The target is FAD assembly factor SdhE from Alphaproteobacteria: MTLDHMRLPGNRQAGGKMEEHEERLRKLRMRSWRRGIKEMDLILGPFSDSEIEAMSPADLDLYEVLLNENDQDLYPWITARFSGNHPGPEQFSALLDRVADFARDRLAKKN

The starting nanobody, numbered sequentially like the target: QVQLVETGGGLVQPGGSLRLSCAASGFDFQYHPMGWARQVPGKGLEWVSYIGIFGNTEYQDSVKGRFTISRDNAKSTVYLQMNSLKPEDTAVYYCATQYYSVTSGSFEKSWGQGTQVTVSS

In silico complex, binder last:
Amino acid sequence: MTLDHMRLPGNRQAGGKMEEHEERLRKLRMRSWRRGIKEMDLILGPFSDSEIEAMSPADLDLYEVLLNENDQDLYPWITARFSGNHPGPEQFSALLDRVADFARDRLAKKN
Amino acid sequence: QVQLVETGGGLVQPGGSLRLSCAASGFDFQYHPMGWARQVPGKGLEWVSYIGIFGNTEYQDSVKGRFTISRDNAKSTVYLQMNSLKPEDTAVYYCATQYYSVTSGSFEKSWGQGTQVTVSS
């Protein structure tokens, strides 16, 4: 008997809702990696791979709304935060801070 | 005040090389993409090369394999190494960046004064 067929017994029994959630996350990651500007792929893609699985449903809803914004708006909202400015709609402010911090930390490590 | 100053242009024979430099100031250089564009006499501006904040690069097809863009964030400088130069590369070359302007509250582009590159026998 291997771990594959033993999955996680309780979680398997709730599979319908877990499958919808996993499918939502998969679609959100795809939308994060498939932007119209390469630099936005490199900002949102890694963030989605790392951060969205742990988001509450409300935070995921907000993230999905953020992804509907044009890259011409998103890019300056995020990159201005690297230099201490916080433009963009107030509803996204905390989320944009979080995206920018994640990207900035990656830039510091890449050095 | 954002400033971009290009240097390194000149007259060179076909097949020769030049290295352009662009010194940047007035913004946090490491967090902004940089690029080169050129103005060919009698034609519009065309982009040449791009380097993003993650080191990702792009090149116009006509210069791929001959031109190399690079950046030195410690010196706030972007470079364009131009090898195997052709007469059709003759142009004024501009350094460019795209940045958020606190003053205007919007995304803006800034350009340098340009440096002349002439490839002629």

Nothing here is measured; every structure and every effect on binding is a prediction.

## Positions 31 and 54

The first variant makes the swaps Y31→L in the binder's CDR1 and F54→M in CDR2. The starting nanobody has no reliable placement on the target, so the old contacts are unknown. Is predicted binding increased, decreased or unchanged?

Decreased. The variant cannot be placed either, so no contact explains the cost of trading these rings for aliphatic chains. The start remains the parent sequence.

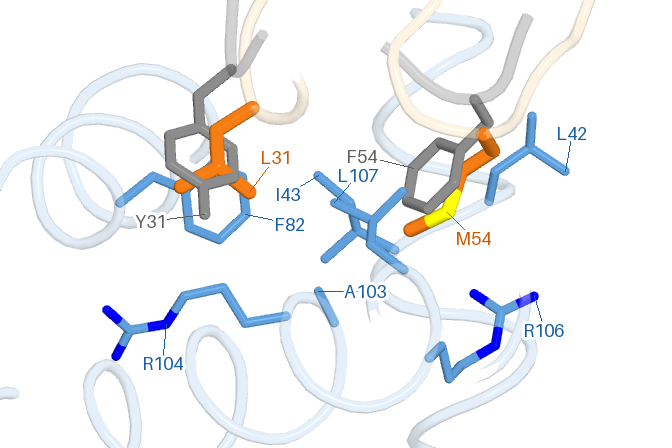
Y31→L and F54→M, with old side chains in gray, new ones in orange, and target residues including L42, F82 and L107 in blue. Here and below, any dashes link polar atoms that lie close in one sampled model; the discussion ignores those that don't recur across predictions.

## Positions 52, 53 and 107

G52→D and I53→K put charges into CDR2, while F107→Y adds a hydroxyl in CDR3, again with no known contacts to go on. Is this variant likely to gain or lose affinity?

Likely to lose it. Its placement stays uncertain, leaving the cause open, and the swaps are dropped.

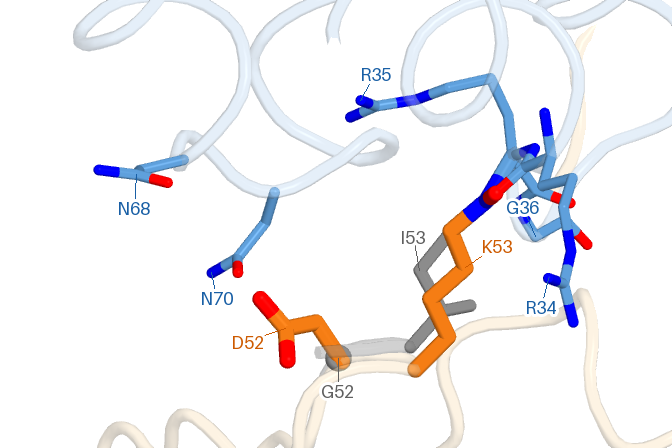
G52→D and I53→K near target R34, R35 and N68, with the old binder laid onto the new pose.

## Positions 30 and 31

Still on the unplaced starting nanobody, Q30→R adds a positive charge to CDR1 and Y31→F removes a hydroxyl. Does this variant represent an improvement in predicted binding?

Yes, an improvement, and it becomes the parent sequence. A credible complex emerges, with binder F31 resting against target F82, R104 and L107, and binder R30 grazing target A108 and N111. That largely greasy patch may suit a ring without a hydroxyl, though the swaps arrive together and neither can take the credit.

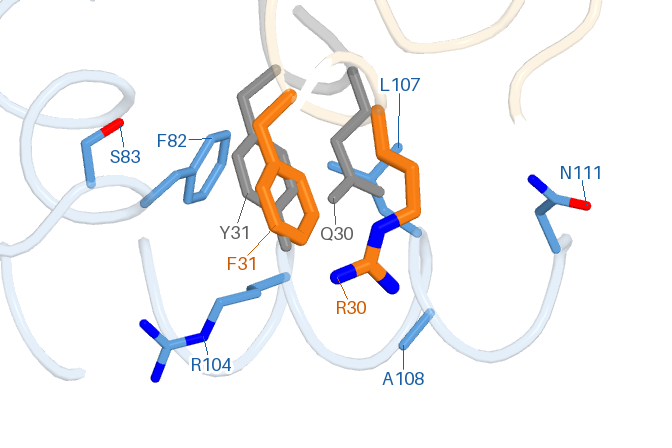
Q30→R and Y31→F beside target F82, R104, L107, A108 and N111.

## Position 102

In CDR3, binder V102 only brushes target N85. Going by predicted binding, should we keep or toss V102→R?

Either, since predicted binding is about the same; the parent sequence retains valine. The arginine lies against target N85 and hydrogen-bonds to it. Perhaps that bond only repays the cost of displacing water and restraining a long side chain.

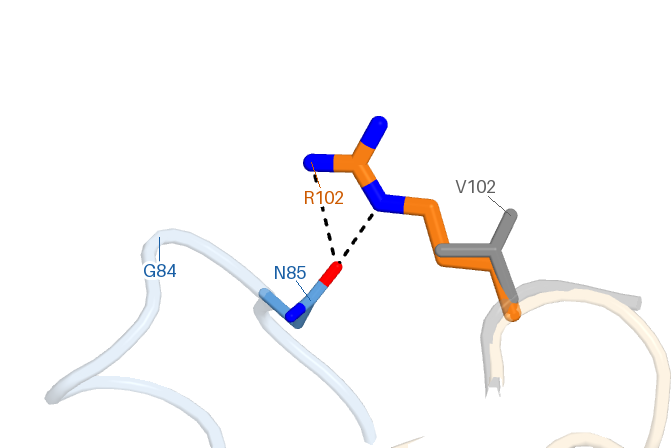
V102→R beside target G84 and N85.

## Positions 33, 50 and 53

Binder P33 lightly meets target Y75, binder Y50 leans on and hydrogen-bonds to target E39, and binder I53 sits against target L107. Can P33→E, Y50→F and I53→W together be regarded as beneficial for engaging the target?

No, they are predicted to be severely detrimental, and are discarded. The binder loses its defined placement. Possible causes include removing the hydroxyl that bonds to target E39, adding an acid near that glutamate, and crowding from tryptophan.

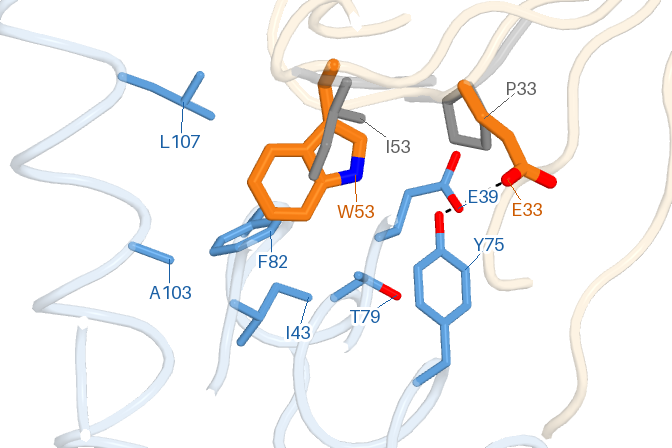
P33→E and I53→W among target E39, Y75, F82 and L107.

## Positions 31 and 107

Binder F31 contacts target F82, R104 and L107, while binder F107 covers target P76, T79 and A80. Imagine a variant differing from the parent sequence only by F31→V and F107→I. How would its affinity compare?

Predicted affinity is lower, so both rings stay. No dependable complex forms in the model. The smaller, branched side chains may fail to reach the surfaces the rings cover, but their effects cannot be separated.

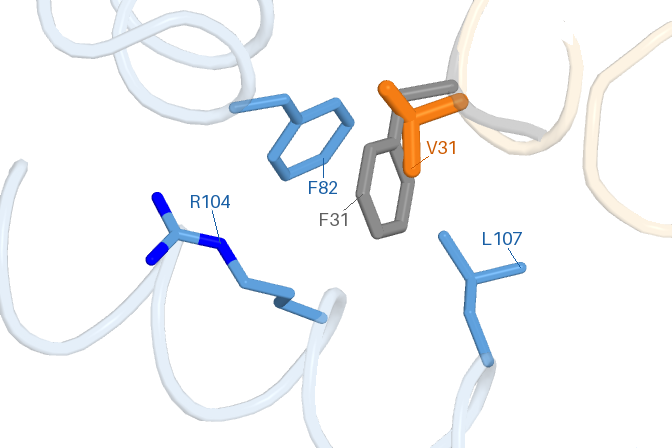
F31→V facing target F82, R104 and L107.

## Positions 33 and 107

Now take P33→A, where proline grazes target Y75, with F107→L, where the ring spans target P76, T79 and A80. Does modelled binding increase, decrease or stay unchanged?

It increases, and both swaps enter the parent sequence. Binder A33 lightly touches target E39 and Y75, and binder L107 rests on target P76. The narrower contact at 107 does not explain a gain. Replacing proline might relax CDR1, or leucine might let CDR3 settle more comfortably.

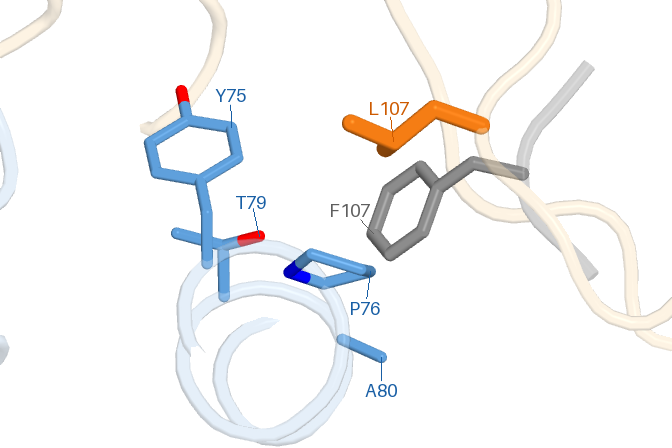
F107→L beside target Y75, P76, T79 and A80.

## Position 100

Binder Y100 lies across target A80 and the loop residues N85 and P87. Is the Y100→N variant likely to gain or lose affinity?

Likely to lose affinity, so tyrosine stays. Asparagine only skims target P76. Elsewhere, binder F54 gains a backbone hydrogen bond to target K110, while binder I53 loses its contact with target F82. A small amide probably cannot replace the broad face that tyrosine offers to alanine and proline.

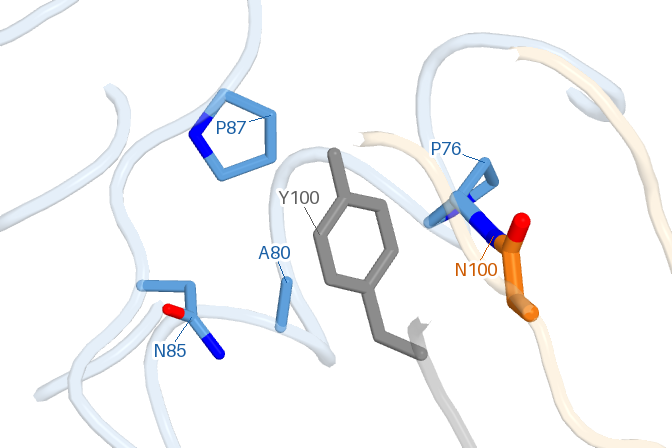
Y100→N with target P76, A80, N85 and P87.

## Positions 53 and 54

Binder I53 nestles against target F82 and L107, its backbone hydrogen-bonded to target E39. Binder F54 meets target L42, I43, R106 and L107. Does I53→V with F54→L improve predicted binding?

No, it is a large regression, and neither swap is kept. The binder no longer has a trustworthy position. Both replacements are hydrophobic but smaller, which suggests that this helical surface needs the space filled and that greasiness alone is insufficient.

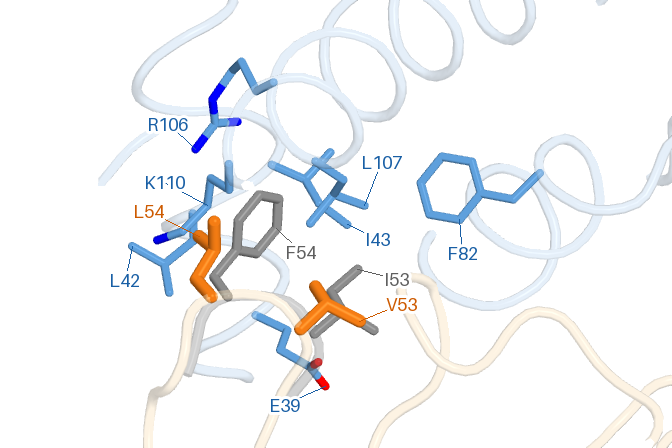
I53→V and F54→L laid onto the earlier design's pose, near target E39, L42, I43, F82 and L107.

## Positions 30, 52 and 54

Binder R30 and G52 make glancing contact with target A108 and E39 respectively, and binder F54 lies on target L42, I43, R106 and L107. Keep or toss the combination R30→I, G52→K and F54→W?

Toss; predicted binding worsens greatly. With no convincing complex to inspect, we can only suspect crowding, since lysine needs far more room than glycine and tryptophan may overfill the phenylalanine's site.

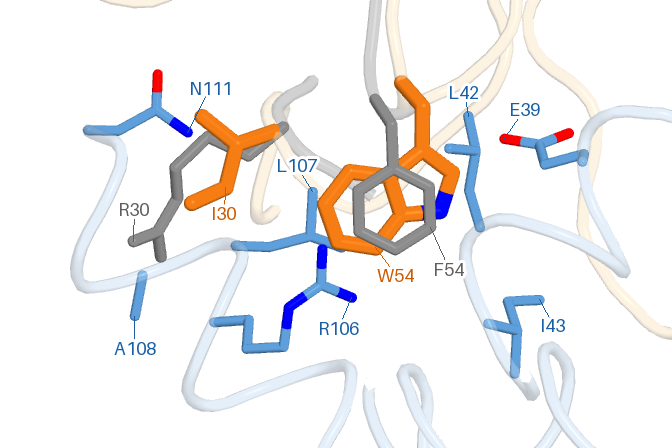
R30→I and F54→W with target L42, I43, L107, A108 and N111.

## Positions 31 and 107 again

F31→Y restores a hydroxyl to the ring lying against target F82, R104 and L107. L107→G removes the binder side chain resting on target P76. Can this pair be regarded as beneficial?

No, it is computed to be highly detrimental, and the parent sequence stands. The placement becomes uncertain, as it is in the starting nanobody, which also has Y31. Burying a hydroxyl may be costly, but glycine could equally be responsible by removing packing and loosening CDR3.

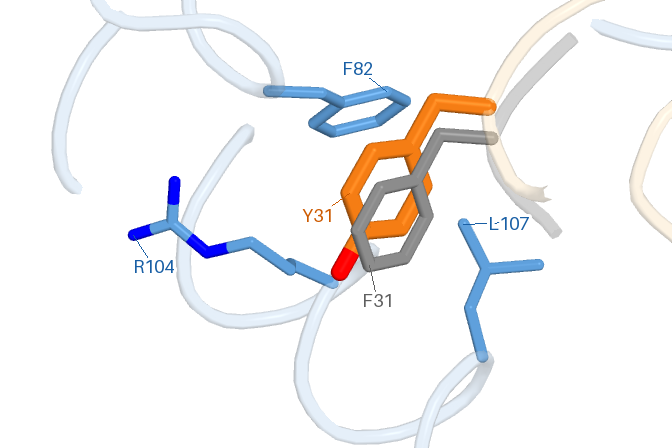
F31→Y against target F82, R104 and L107.

## Positions 56 and 107

Binder N56 lies along target K38, E39 and L42, and binder L107 touches target P76. Imagine changing only N56→Q and L107→F. How would affinity compare with that of the parent sequence?

It is predicted to be lower, and the pair is set aside. Yet glutamine keeps the same neighbors and adds a hydrogen bond to target E39, while phenylalanine reaches target P76, T79 and A80. These richer contacts do not explain the decline.

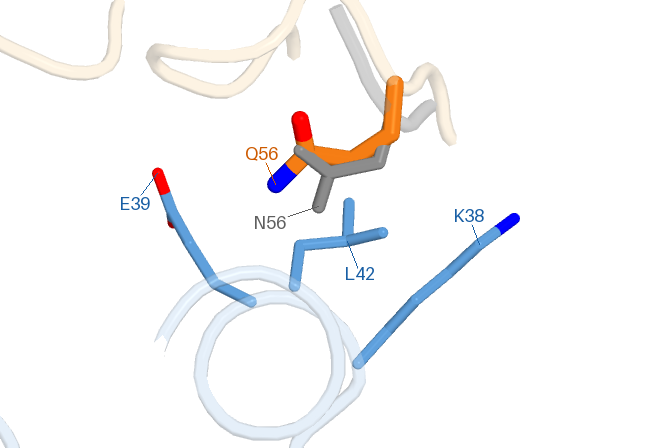
N56→Q beside target K38, E39 and L42.

## Positions 56 and 100

N56→E changes the binder residue next to target K38, E39 and L42, and Y100→Q replaces the ring covering target A80, N85 and P87. Is expected binding increased, decreased or unchanged?

Sharply decreased, so neither swap goes forward. The model cannot settle on a complex. The new glutamate may be repelled by target E39 despite the neighboring lysine, and losing the tyrosine is already unfavorable in Y100→N.

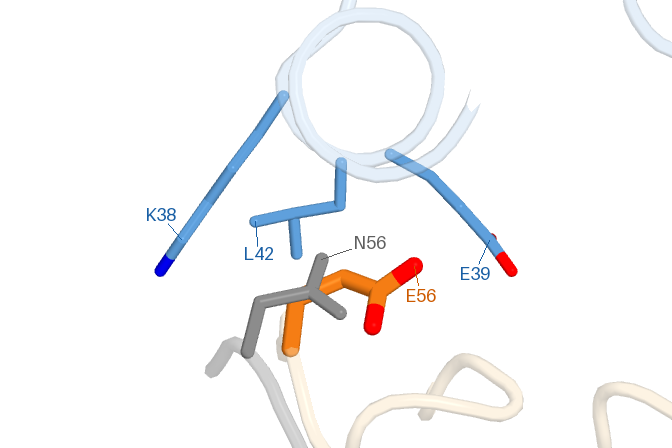
N56→E near target K38, E39 and L42.

## Position 56

Consider N56→V alone, replacing the amide that meets target K38, E39 and L42 with a small, branched hydrocarbon. Is the variant likely to gain or lose affinity?

Likely to gain, and V56 joins the parent sequence. Valine sits against target K38 and E39, and its backbone hydrogen-bonds to E39. Binder F54 also gains packing and a backbone bond with that glutamate, while binder Y50 lets go of it, and binder I53 now reaches target T79. Valine may favor a loop shape that presents backbone amides to the target's carboxylate.

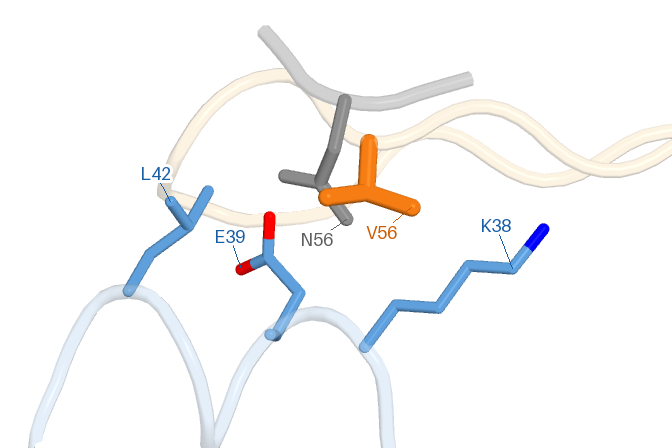
N56→V with target K38, E39 and L42.

## Position 100 again

Y100→K puts a long, charged chain where the binder's ring meets target A80, N85 and P87. Does that represent an improvement in predicted binding?

No, a large regression, and tyrosine is retained. This swap alone leaves the binder without a reliable placement. Together with the asparagine and glutamine variants, it suggests that the site favors a broad ring over these polar chains.

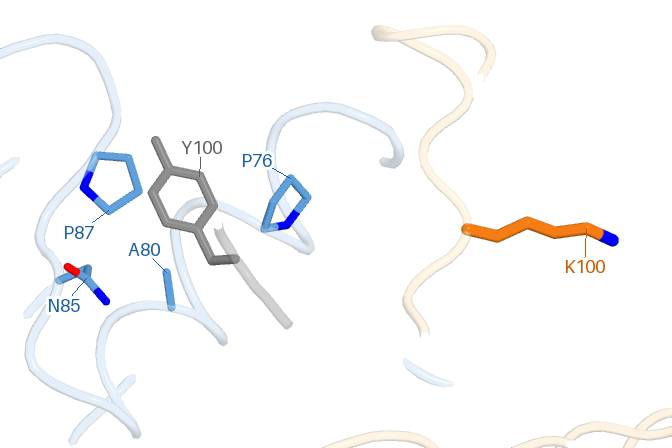
Y100→K laid onto the earlier design's pose, beside target P76, A80, N85 and P87.

## Positions 102, 106 and 109

In CDR3, binder V102 just reaches target N85, while binder S106 and K109 have no consistent contact with the target. Keep or toss V102→P, S106→R and K109→F as a set?

Keep; predicted binding improves, and this becomes the parent sequence. Proline still only grazes target N85, and the other new residues find no steady partner, so contacts offer no explanation. An indirect effect on the shape or stiffness of CDR3 is possible, but no swap can be singled out.

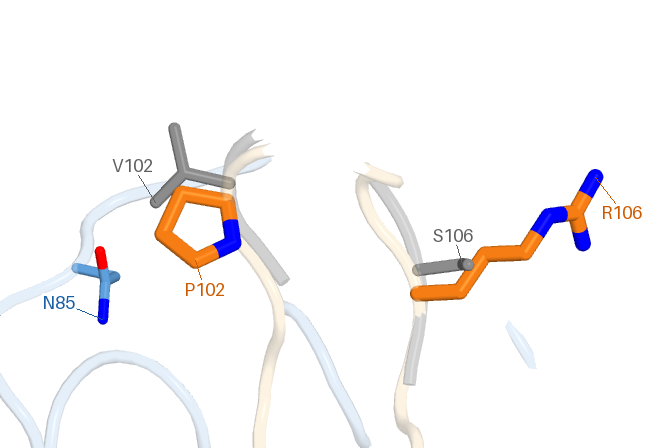
V102→P and S106→R with target N85.

## Position 107

Binder L107 now rests against target Y75 and P76. Can L107→I, which merely moves a branch of the side chain, be regarded as beneficial?

No, it is predicted to be detrimental, and leucine stays. Isoleucine holds on to target P76 but loses Y75, although binder F54 gains contact with target R106. Since the two side chains are the same size, shape is the likely cause, with branching next to the backbone fitting less well.

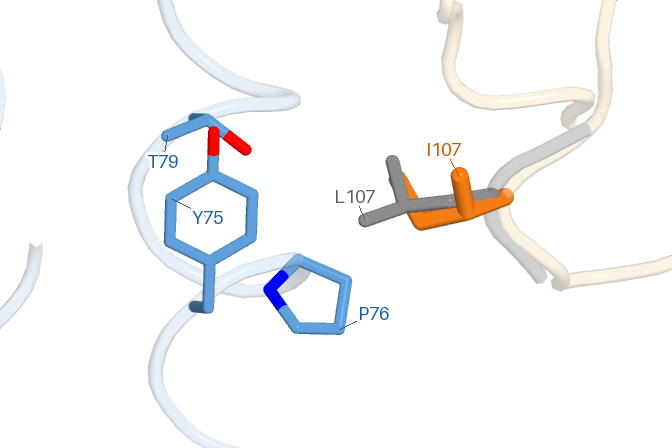
L107→I beside target Y75, P76 and T79.

## Positions 52 and 107

Binder G52 scarcely meets target E39, and binder L107 sits on target Y75 and P76. Imagine a variant with only G52→Y and L107→Y. How would its affinity compare?

Modelled affinity is lower, so the parent sequence is unchanged. Binder Y52 presses against target E39. Binder Y107 keeps leucine's partners and hydrogen-bonds to target T79 and the backbone of A80. However, binder G55 and V56 lose their backbone bonds to target E39, which may outweigh the additions.

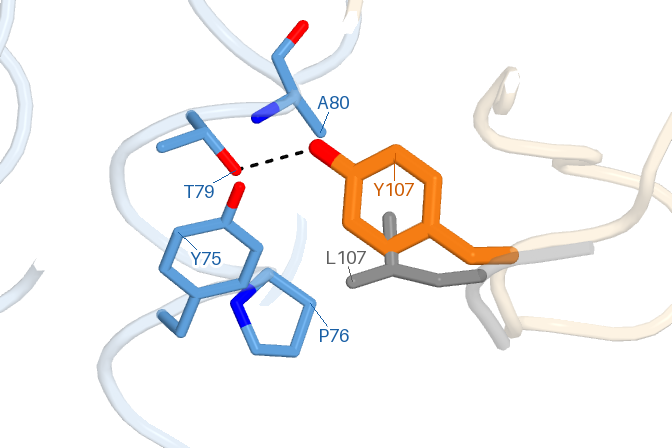
L107→Y among target Y75, P76, T79 and A80.

## What SdhE asks of a binder

The best design carries Q30→R, Y31→F, P33→A, N56→V, V102→P, S106→R, F107→L and K109→F. It is predicted to bind far better than the start, with moderate confidence in its modelled interface.

Its sequence is: QVQLVETGGGLVQPGGSLRLSCAASGFDFRFHAMGWARQVPGKGLEWVSYIGIFGVTEYQDSVKGRFTISRDNAKSTVYLQMNSLKPEDTAVYYCATQYYSPTSGRLEFSWGQGTQVTVSS

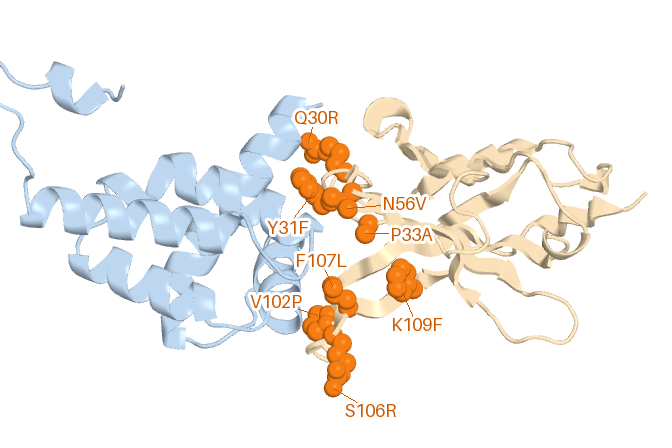
The whole final complex, with the target in pale blue, the binder in pale orange, and side chains that differ from the start as orange spheres.

The predictions favor a CDR2 whose backbone, from I53 through V56, hydrogen-bonds to target E39, with compact valine at 56 and glycine retained at 52 and 55. Around it they favor hydrophobic side chains fitted to the target's helices: binder F31 on target F82, R104 and L107; binder I53 on target T79, F82 and L107; and binder F54 on target E39, L42, I43 and L107. In CDR3, they favor tyrosine at 100 over target A80, N85 and P87, and leucine at 107 against target Y75 and P76. Single swaps support the choices at 56, 100 and 107, while the other preferences rest on combined swaps or modelled contacts.

The predictions argue against trading binder Y100 for a flexible polar chain or binder L107 for isoleucine. Less directly, they disfavor bulk or charge at 52, resizing 53 and 54, and removing the ring at 31. Extra side-chain hydrogen bonds bring no predicted gain in these variants; close fit and the backbone's hold on target E39 appear to matter more.